Mutating a nanobody against a DUF5655 domain-containing protein

Target, a DUF5655 domain-containing protein from Oscillospiraceae: MTAQVLEFLGGNPGRTALFEAMERVISELGDCELSVAKTQISWGNPFKFAFLSNPPRSLVRQGRAEDCLLLSFGLDHREEHPRIAAAANPYPDRWTHHVVLAEPGDIDETVKNWLECGYIFAKLKKRRR

Starting nanobody, numbered sequentially along the chain: QVQLVESGGALVQPGGSLRLSCAASGFTISTGALRWYRQAPGKEREWVAGMDAIISLASYEDSVKGRFTISRDDARNTVYLQMNSLKPEDTAVYYCNVEDPGNYWGQGTQVTVSS

The predicted pose of the binder on its target:
């Protein structure tokens, strides 16, 4: 785990457990690169398909927002599901979905499937035009 | 009342730069989609740039990529479009659009690029 990732997680054990669970799922998808910015972590190859960030307090229904991470991913359609806290379509043919992660068990088969779909969608993106 | 007000449109020579602003009132820009559209005379309104408000991921229409930058200032509750290397074909009325949770449009600001 790099120093930039540790800084983003802020030494928080819950957030660290979430990141480690995400890394395991992402590693199973195929080749990709981790990028770290001040307020978010992302994975891409080369187009970014998954993001971890700090959830807005308004999206956190239970527990403390500072113990959670927000998973964001892009699909070619608007997914309807109770786990999706928010979704937006800022550009044509892409919907960004947001899911709050509070514990490692939240990274379940539903989330894994979305990440796989998002990974495939992002890989196909560079063949457009 | 929710309102979006664009400003910054002007007449400019080719190669020039402009910065458009879109000030939001009646709500705080925090979630959803932030977009810029433009409409040239006799043409349909077209998408120019967009940004996811939560993760600030931006994308651009191909003809403006590398020349235009969408950004935001949370303290001013404002969305920007920095337009560099302007060309005559960029002449249009530019519209700000915010979807959060409603779908709001500004009245537009005129950009004219001519020699």
């Amino acid at each position: 785990m790099t120093a930039q990732v540790l800084e983003f997680l802020g030494g928080n054990p819950g957030r660290t457990a979430l990141f480690e669970a995400m890394e395991r799922v992402i590693s199973e998808l195929g080749d990709c690169e981790l990028s770290v910015a001040k307020t978010q972590i992302s994975w891409g190859n080369p187009f970014k398909f998954a993001f971890l960030s700090n959830p807005p307090r308004s999206l956190v229904r239970q527990g403390r927002a500072e113990d959670c991470l927000l998973l964001s991913f892009g699909l070619d359609h608007r997914e309807e599901h109770p786990r999706i806290a928010a979704a937006a379509n800022p550009y044509p043919d892409r919907w960004t979905h947001h899911v709050v992660l509070a514990e490692p068990g939240d990274i379940d088969e539903t989330v894994k499937n979305w990440l796989e779909c998002g990974y495939i969608f992002a890989k196909l993106k560079k063949r457009r035009r | 009342q929710v309102q979006l007000v664009e400003s910054g449109g002007a007449l400019v020579q080719p190669g020039g730069s402009l910065r458009l602003s879109c000030a939001a009132s009646g709500f705080t820009i925090s979630t959803g989609a932030l977009r810029w559209y433009r409409q040239a005379p006799g043409k349909e309104r077209e998408w120019v740039a967009g940004m996811d408000a939560i993760i600030s991921l931006a994308s651009y229409e191909d003809s403006v990529k590398g020349r235009f930058t969408i950004s935001r200032d949370d303290a001013r509750n404002t969305v920007y479009l920095q337009m560099n290397s302007l060309k005559p074909e960029d002449t249009a009325v530019y519209y700000c659009n915010v979807e959060d949770p409603g779908n709001y449009w500004g009245q537009g600001t005129q950009v004219t690029v001519s020699s």

All structures and binding outcomes here are computer predictions, not measurements.

Q: What is the verdict on the nanobody mutation S59Y: tighter, looser or the same predicted binding?

A: Tighter, by prediction. In CDR2, S59 touches only the target's Y91. Tyrosine packs against P90, Y91 and R94 and hydrogen-bonds to R94, so its broad ring probably covers this target loop better. This variant becomes the incumbent, the best design so far and the base for further mutations.

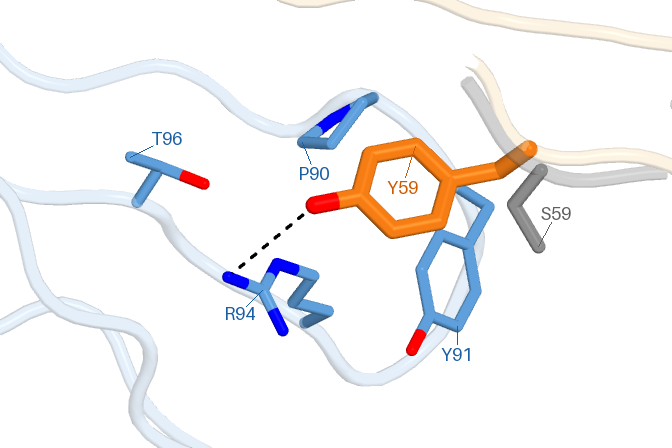
S59Y near P90, Y91, R94 and T96, with the old side chain gray, the new one orange and target residues blue. These views use one predicted model apiece and draw its polar contacts as dashes; some don't hold up in repeat predictions, and the text doesn't count them.

Q: Is G32Q with G50F expected to enhance or reduce affinity?

A: It is expected to reduce it greatly. G32 in CDR1 grazes the target's A87 and A88, and G50 in CDR2 grazes its P90. The variant has no reliable pose. Crowding is plausible where glycines gain large side chains, but neither mutation can be blamed individually.

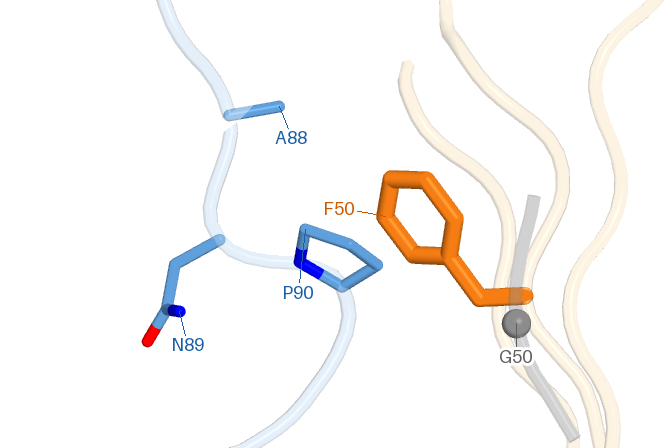
G50F near the target's A88, N89 and P90.

Q: Going by predicted binding, would I regret ordering T28S?

A: Probably, since predicted binding worsens. Neither threonine nor serine at this CDR1 position touches the target consistently. Elsewhere, Y59 loses the target's R94 and T31 loses its A86, while R35 gains contacts with its N89 and P90. Local contacts do not explain why removing a methyl group matters.

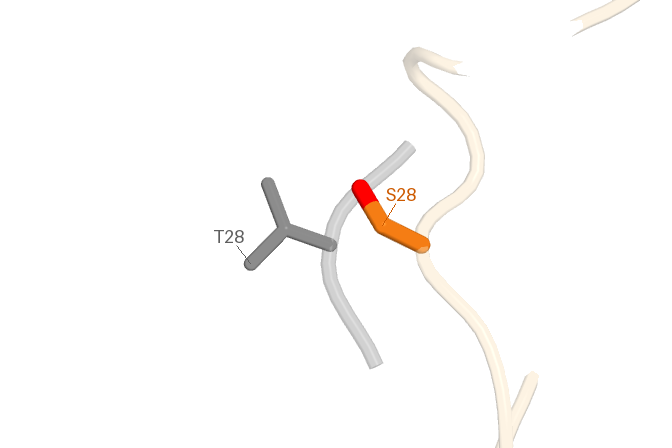
T28S, with no target residue close enough to draw.

Q: Could E99Y weaken the modelled interaction with the target?

A: Yes, it likely does. In CDR3, E99 packs against the target's A88 and N89 and hydrogen-bonds to the N89 backbone. Tyrosine lies against N89 and W95 but gives up that bond, which may cost more than the ring supplies. The incumbent still carries only S59Y.

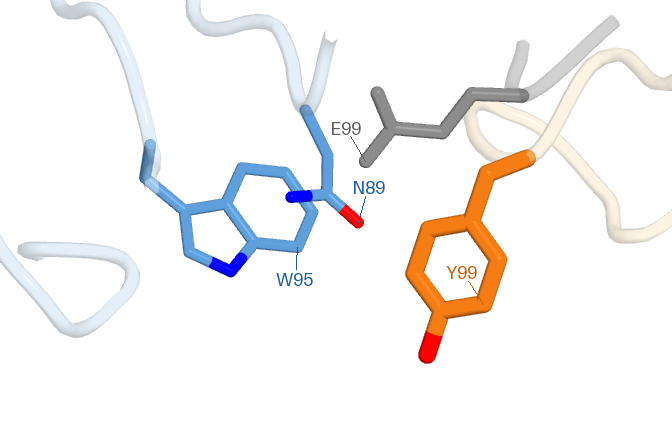
E99Y near the target's N89 and W95, with the old binder laid onto the new pose.

Q: What is the verdict on G50I with Y59N: tighter, looser or the same?

A: Much looser, in the prediction. I50 presses on the target's P90, which glycine only grazed, while N59 keeps Y91 but loses P90 and R94. The nanobody's A33 also loses contact with N89 and P90, and its W47 loses a hydrogen bond to the P90 backbone. Added bulk, the missing ring or both could be responsible.

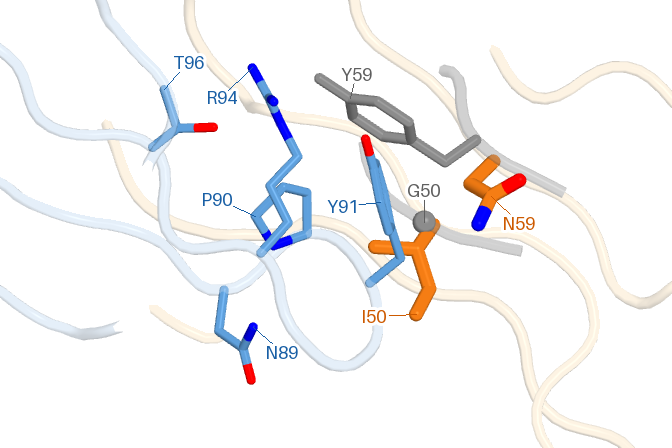
G50I and Y59N near the target's N89, P90, Y91, R94 and T96.

Q: Is G32S with Y59T expected to enhance or reduce affinity?

A: A large reduction is expected. The variant cannot be placed on the target with confidence. Threonine is probably too short to cover the target's P90, Y91 and R94 as tyrosine does, but serine may also be unwelcome beside its A87 and A88.

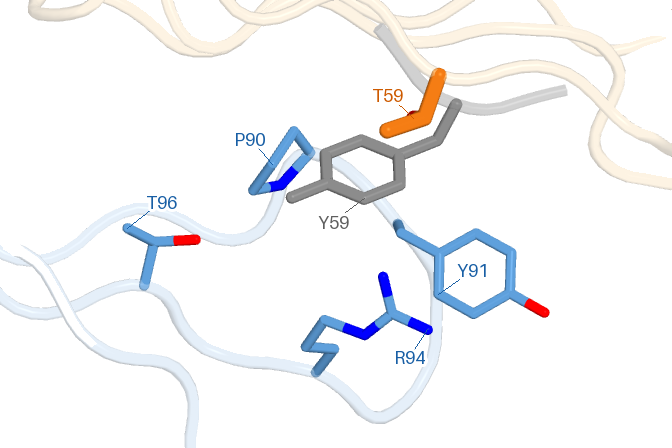
Y59T near the target's P90, Y91, R94 and T96.

Q: Would the binding prediction make me regret ordering G50K?

A: Probably, as predicted binding is far worse. No dependable pose emerges. This time position 50 changes alone, suggesting that the space beside the target's P90 cannot take a long, charged side chain. Limited room would also fit the results with phenylalanine and isoleucine.

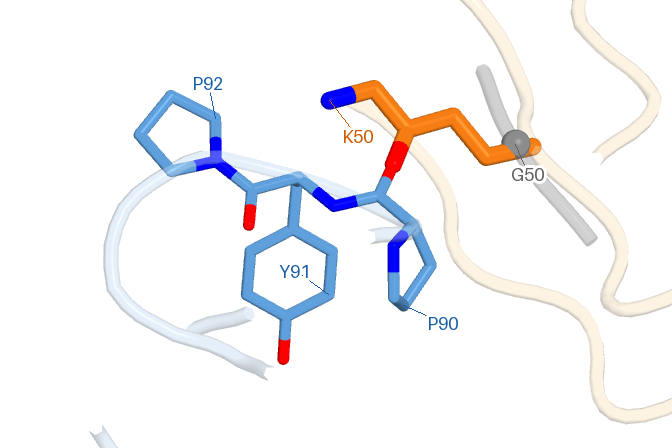
G50K near the target's P90, Y91 and P92.

Q: Could D52F weaken the predicted interaction?

A: Yes, it likely weakens it severely. D52 in CDR2 hydrogen-bonds to H98 on a target strand. Phenylalanine cannot make that bond and brings a rigid, bulky ring to a site that appears to prefer a polar group. The model finds no convincing pose.

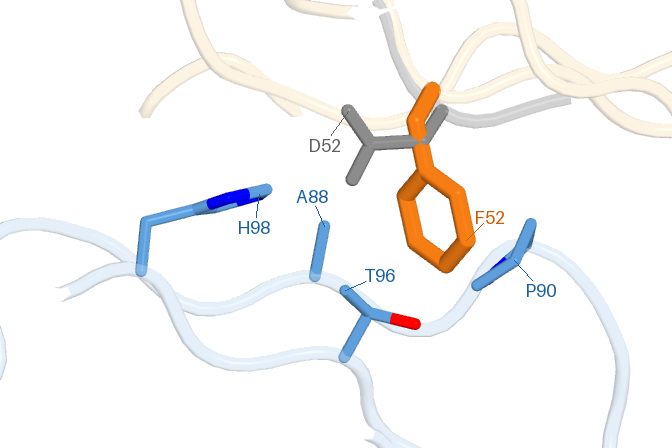
D52F near the target's A88, P90, T96 and H98.

Q: What is the verdict on D100W: tighter, looser or the same?

A: Predicted to be much looser. D100 in CDR3 only brushes the target's A87, whereas tryptophan packs against R78 and A86. However, the nanobody's T31, A33 and I55 lose their contacts with A86, P90 and S72, respectively. The large ring may make its own contacts at the expense of the wider fit.

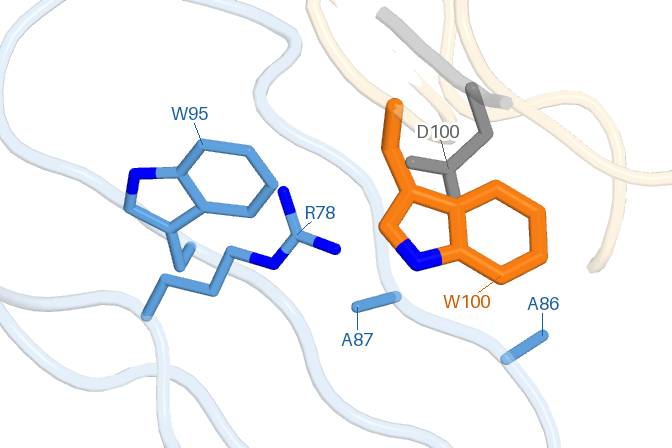
D100W near the target's R78, A86, A87 and W95, with the old binder laid onto the new pose.

Q: Is D52E with A53F expected to enhance or reduce affinity?

A: It is expected to enhance it. Glutamate keeps the hydrogen bond to the target's H98 and, being one carbon longer, also packs against P90 and T96. Neighbouring position 53 makes no lasting target contact as alanine or phenylalanine. The contacts point toward E52, but this variant cannot divide the credit. Both mutations join S59Y in the incumbent.

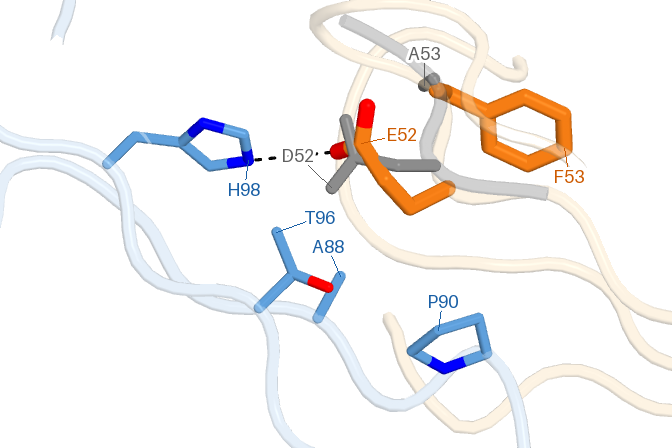
D52E and A53F near the target's A88, P90, T96 and H98.

Q: On predicted binding, would I regret ordering G32P with I54S?

A: Probably, because predicted binding falls sharply. I54 in CDR2 packs against the target's P56, L59 and H98, while serine merely skims P56 and A86. P32 gains contact with the target's A88, but E52 loses T96 and I55 loses F51. Lost hydrophobic packing and a stiffened CDR1 are both plausible causes.

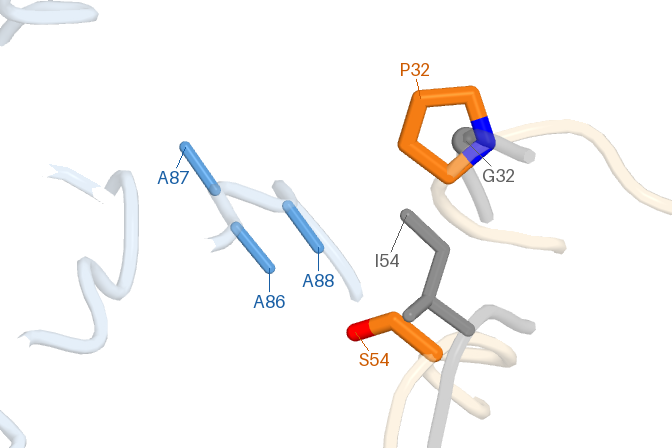
G32P and I54S near the target's A86, A87 and A88, with the old binder laid onto the new pose.

Q: Could E99Y weaken the modelled interaction in the present incumbent?

A: Unlikely; it is predicted to strengthen it. With E52 and F53 in place, E99 only grazes the target's N89 and W95. Tyrosine packs against W95, and the nanobody's D100 gains both W95 contact and a salt bridge to R78. Unlike before, there is no E99 hydrogen bond to sacrifice, which may explain the reversal. The incumbent takes on E99Y.

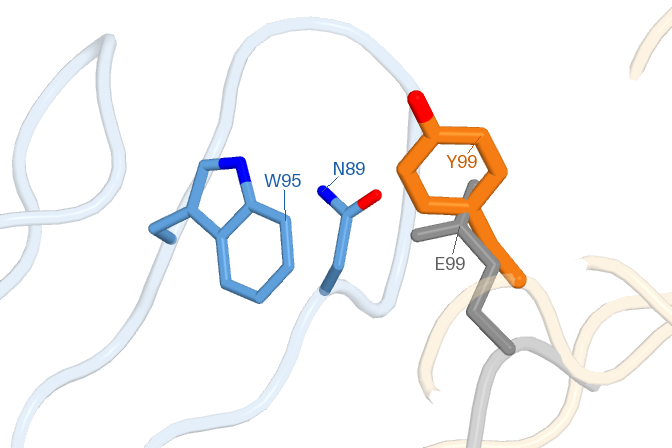
E99Y near the target's N89 and W95.

Q: What is the verdict on A33G: tighter, looser or the same?

A: Far looser, as modelled. A33 in CDR1 rests against the target's N89 and P90, whereas glycine scarcely reaches A88. Hydrogen bonds from R35 to the target's N89 backbone and from E52 to its T96 also disappear, although E52 picks up H98. The alanine methyl seems to help seat the target loop.

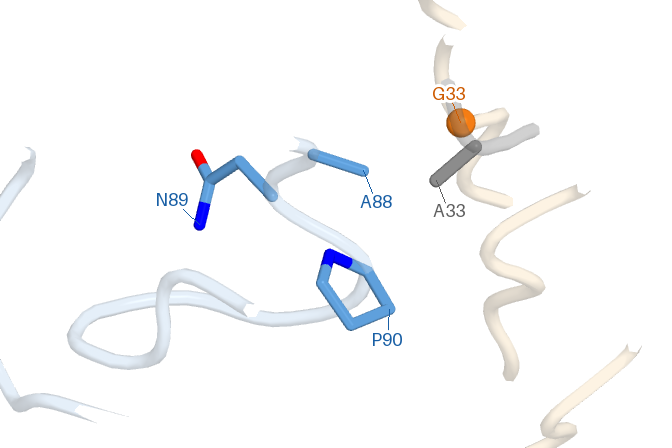
A33G near the target's A88, N89 and P90.

Q: Is the reversion E52D expected to enhance or reduce affinity?

A: It is expected to reduce it substantially. In the incumbent, E52 packs against the target's P90 and T96 and hydrogen-bonds to T96. Aspartate retains none of this and bonds to H98 instead, while A33 and R35 lose contacts with the target's N89. With charge unchanged and F53 still present, glutamate's extra reach appears to be what counts.

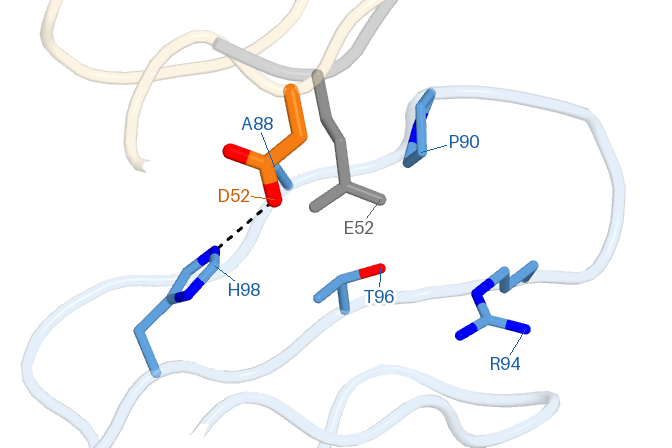
E52D near the target's A88, P90, R94, T96 and H98.

Q: As far as predicted binding goes, would I regret ordering L57E?

A: Not really; predicted binding is about the same. L57 in CDR2 packs against the target's F51. Glutamate keeps that contact and adds a hydrogen bond to Q40, but the bonds from R35 to the target's N89 backbone and from E52 to its T96 are lost. Gains and losses may cancel, and the incumbent keeps leucine.

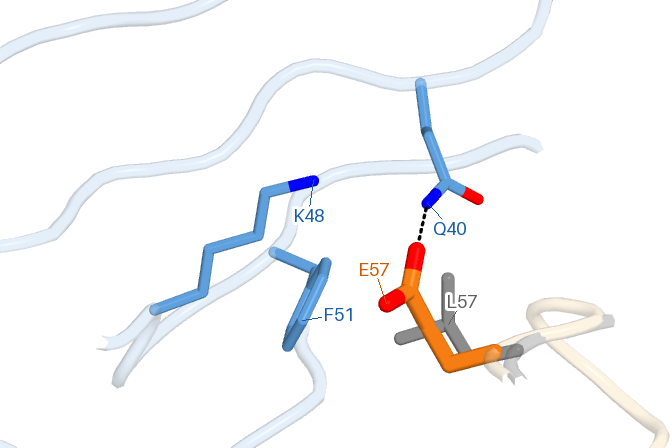
L57E near the target's Q40, K48 and F51.

Q: Could G50R weaken the predicted interaction?

A: Yes, and likely by a wide margin. Where glycine just brushed the target's P90, arginine packs against Y91 and the pose shifts. R35 and W47 lose their hydrogen bonds to the target backbone at N89 and P90. As with the other replacements here, a side chain seems to keep the loop from settling against the nanobody.

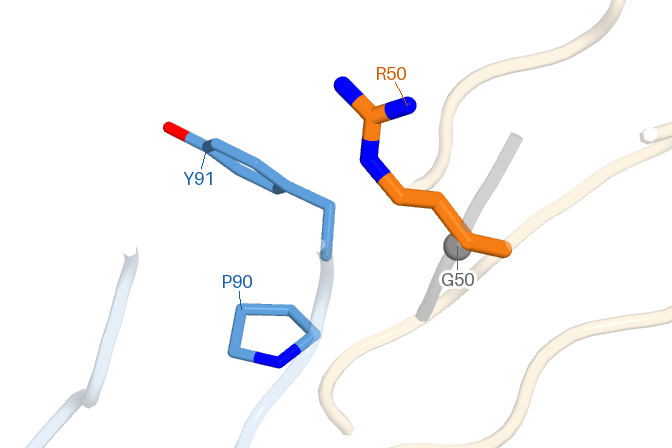
G50R near the target's P90 and Y91.

Q: What is the verdict on L57P: tighter, looser or the same?

A: Looser, by prediction. Proline still touches the target's F51, and the nanobody's S56 gains a backbone hydrogen bond to Q40. R35 loses its bond to the target's N89 backbone, but that also happened with L57E at no net cost. Proline's constraint on the CDR2 backbone may be the difference.

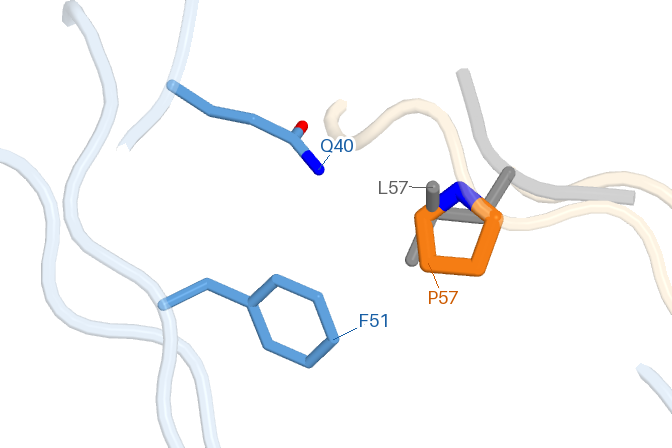
L57P near the target's Q40 and F51.

The best design overall carries D52E, A53F, S59Y and E99Y. It is predicted to bind far better than the start, with a confidently modelled interface.

Final nanobody: QVQLVESGGALVQPGGSLRLSCAASGFTISTGALRWYRQAPGKEREWVAGMEFIISLAYYEDSVKGRFTISRDDARNTVYLQMNSLKPEDTAVYYCNVYDPGNYWGQGTQVTVSS

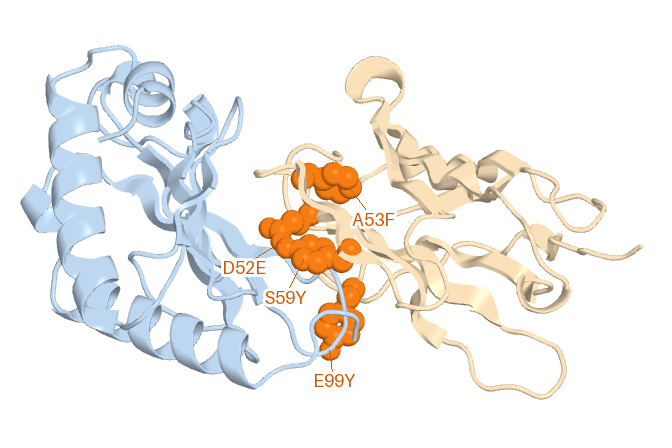
The whole final complex, with the target pale blue, the binder pale orange and the side chains that differ from the start as orange spheres.

The predictions favor a close fit around the target loop from N89 to R94. On the nanobody, that means a small A33 against N89 and P90, R35 and framework W47 hydrogen-bonding to the loop's backbone, and an aromatic Y59 across P90, Y91 and R94. Position 50 appears to need glycine to leave room.

Beside the loop, the predictions favor glutamate at nanobody position 52, long enough to reach the target's P90 and T96. Hydrophobic I54 and I55 cover the target's P56, F51, S72 and H98, while position 57 meets F51 equally well as leucine or glutamate. In CDR3, Y99 packs against the target's W95 and acidic D100 pairs with its R78, although tyrosine helps only once E52 and F53 are present. F53's own contribution remains unresolved.

The predictions argue against enlarging G50, shortening A33, E52 or T28, and placing phenylalanine at 52, tryptophan at 100 or proline at 57. Replacing G32, I54 or Y59 also looks risky, though those residues were only ever lost in double mutants.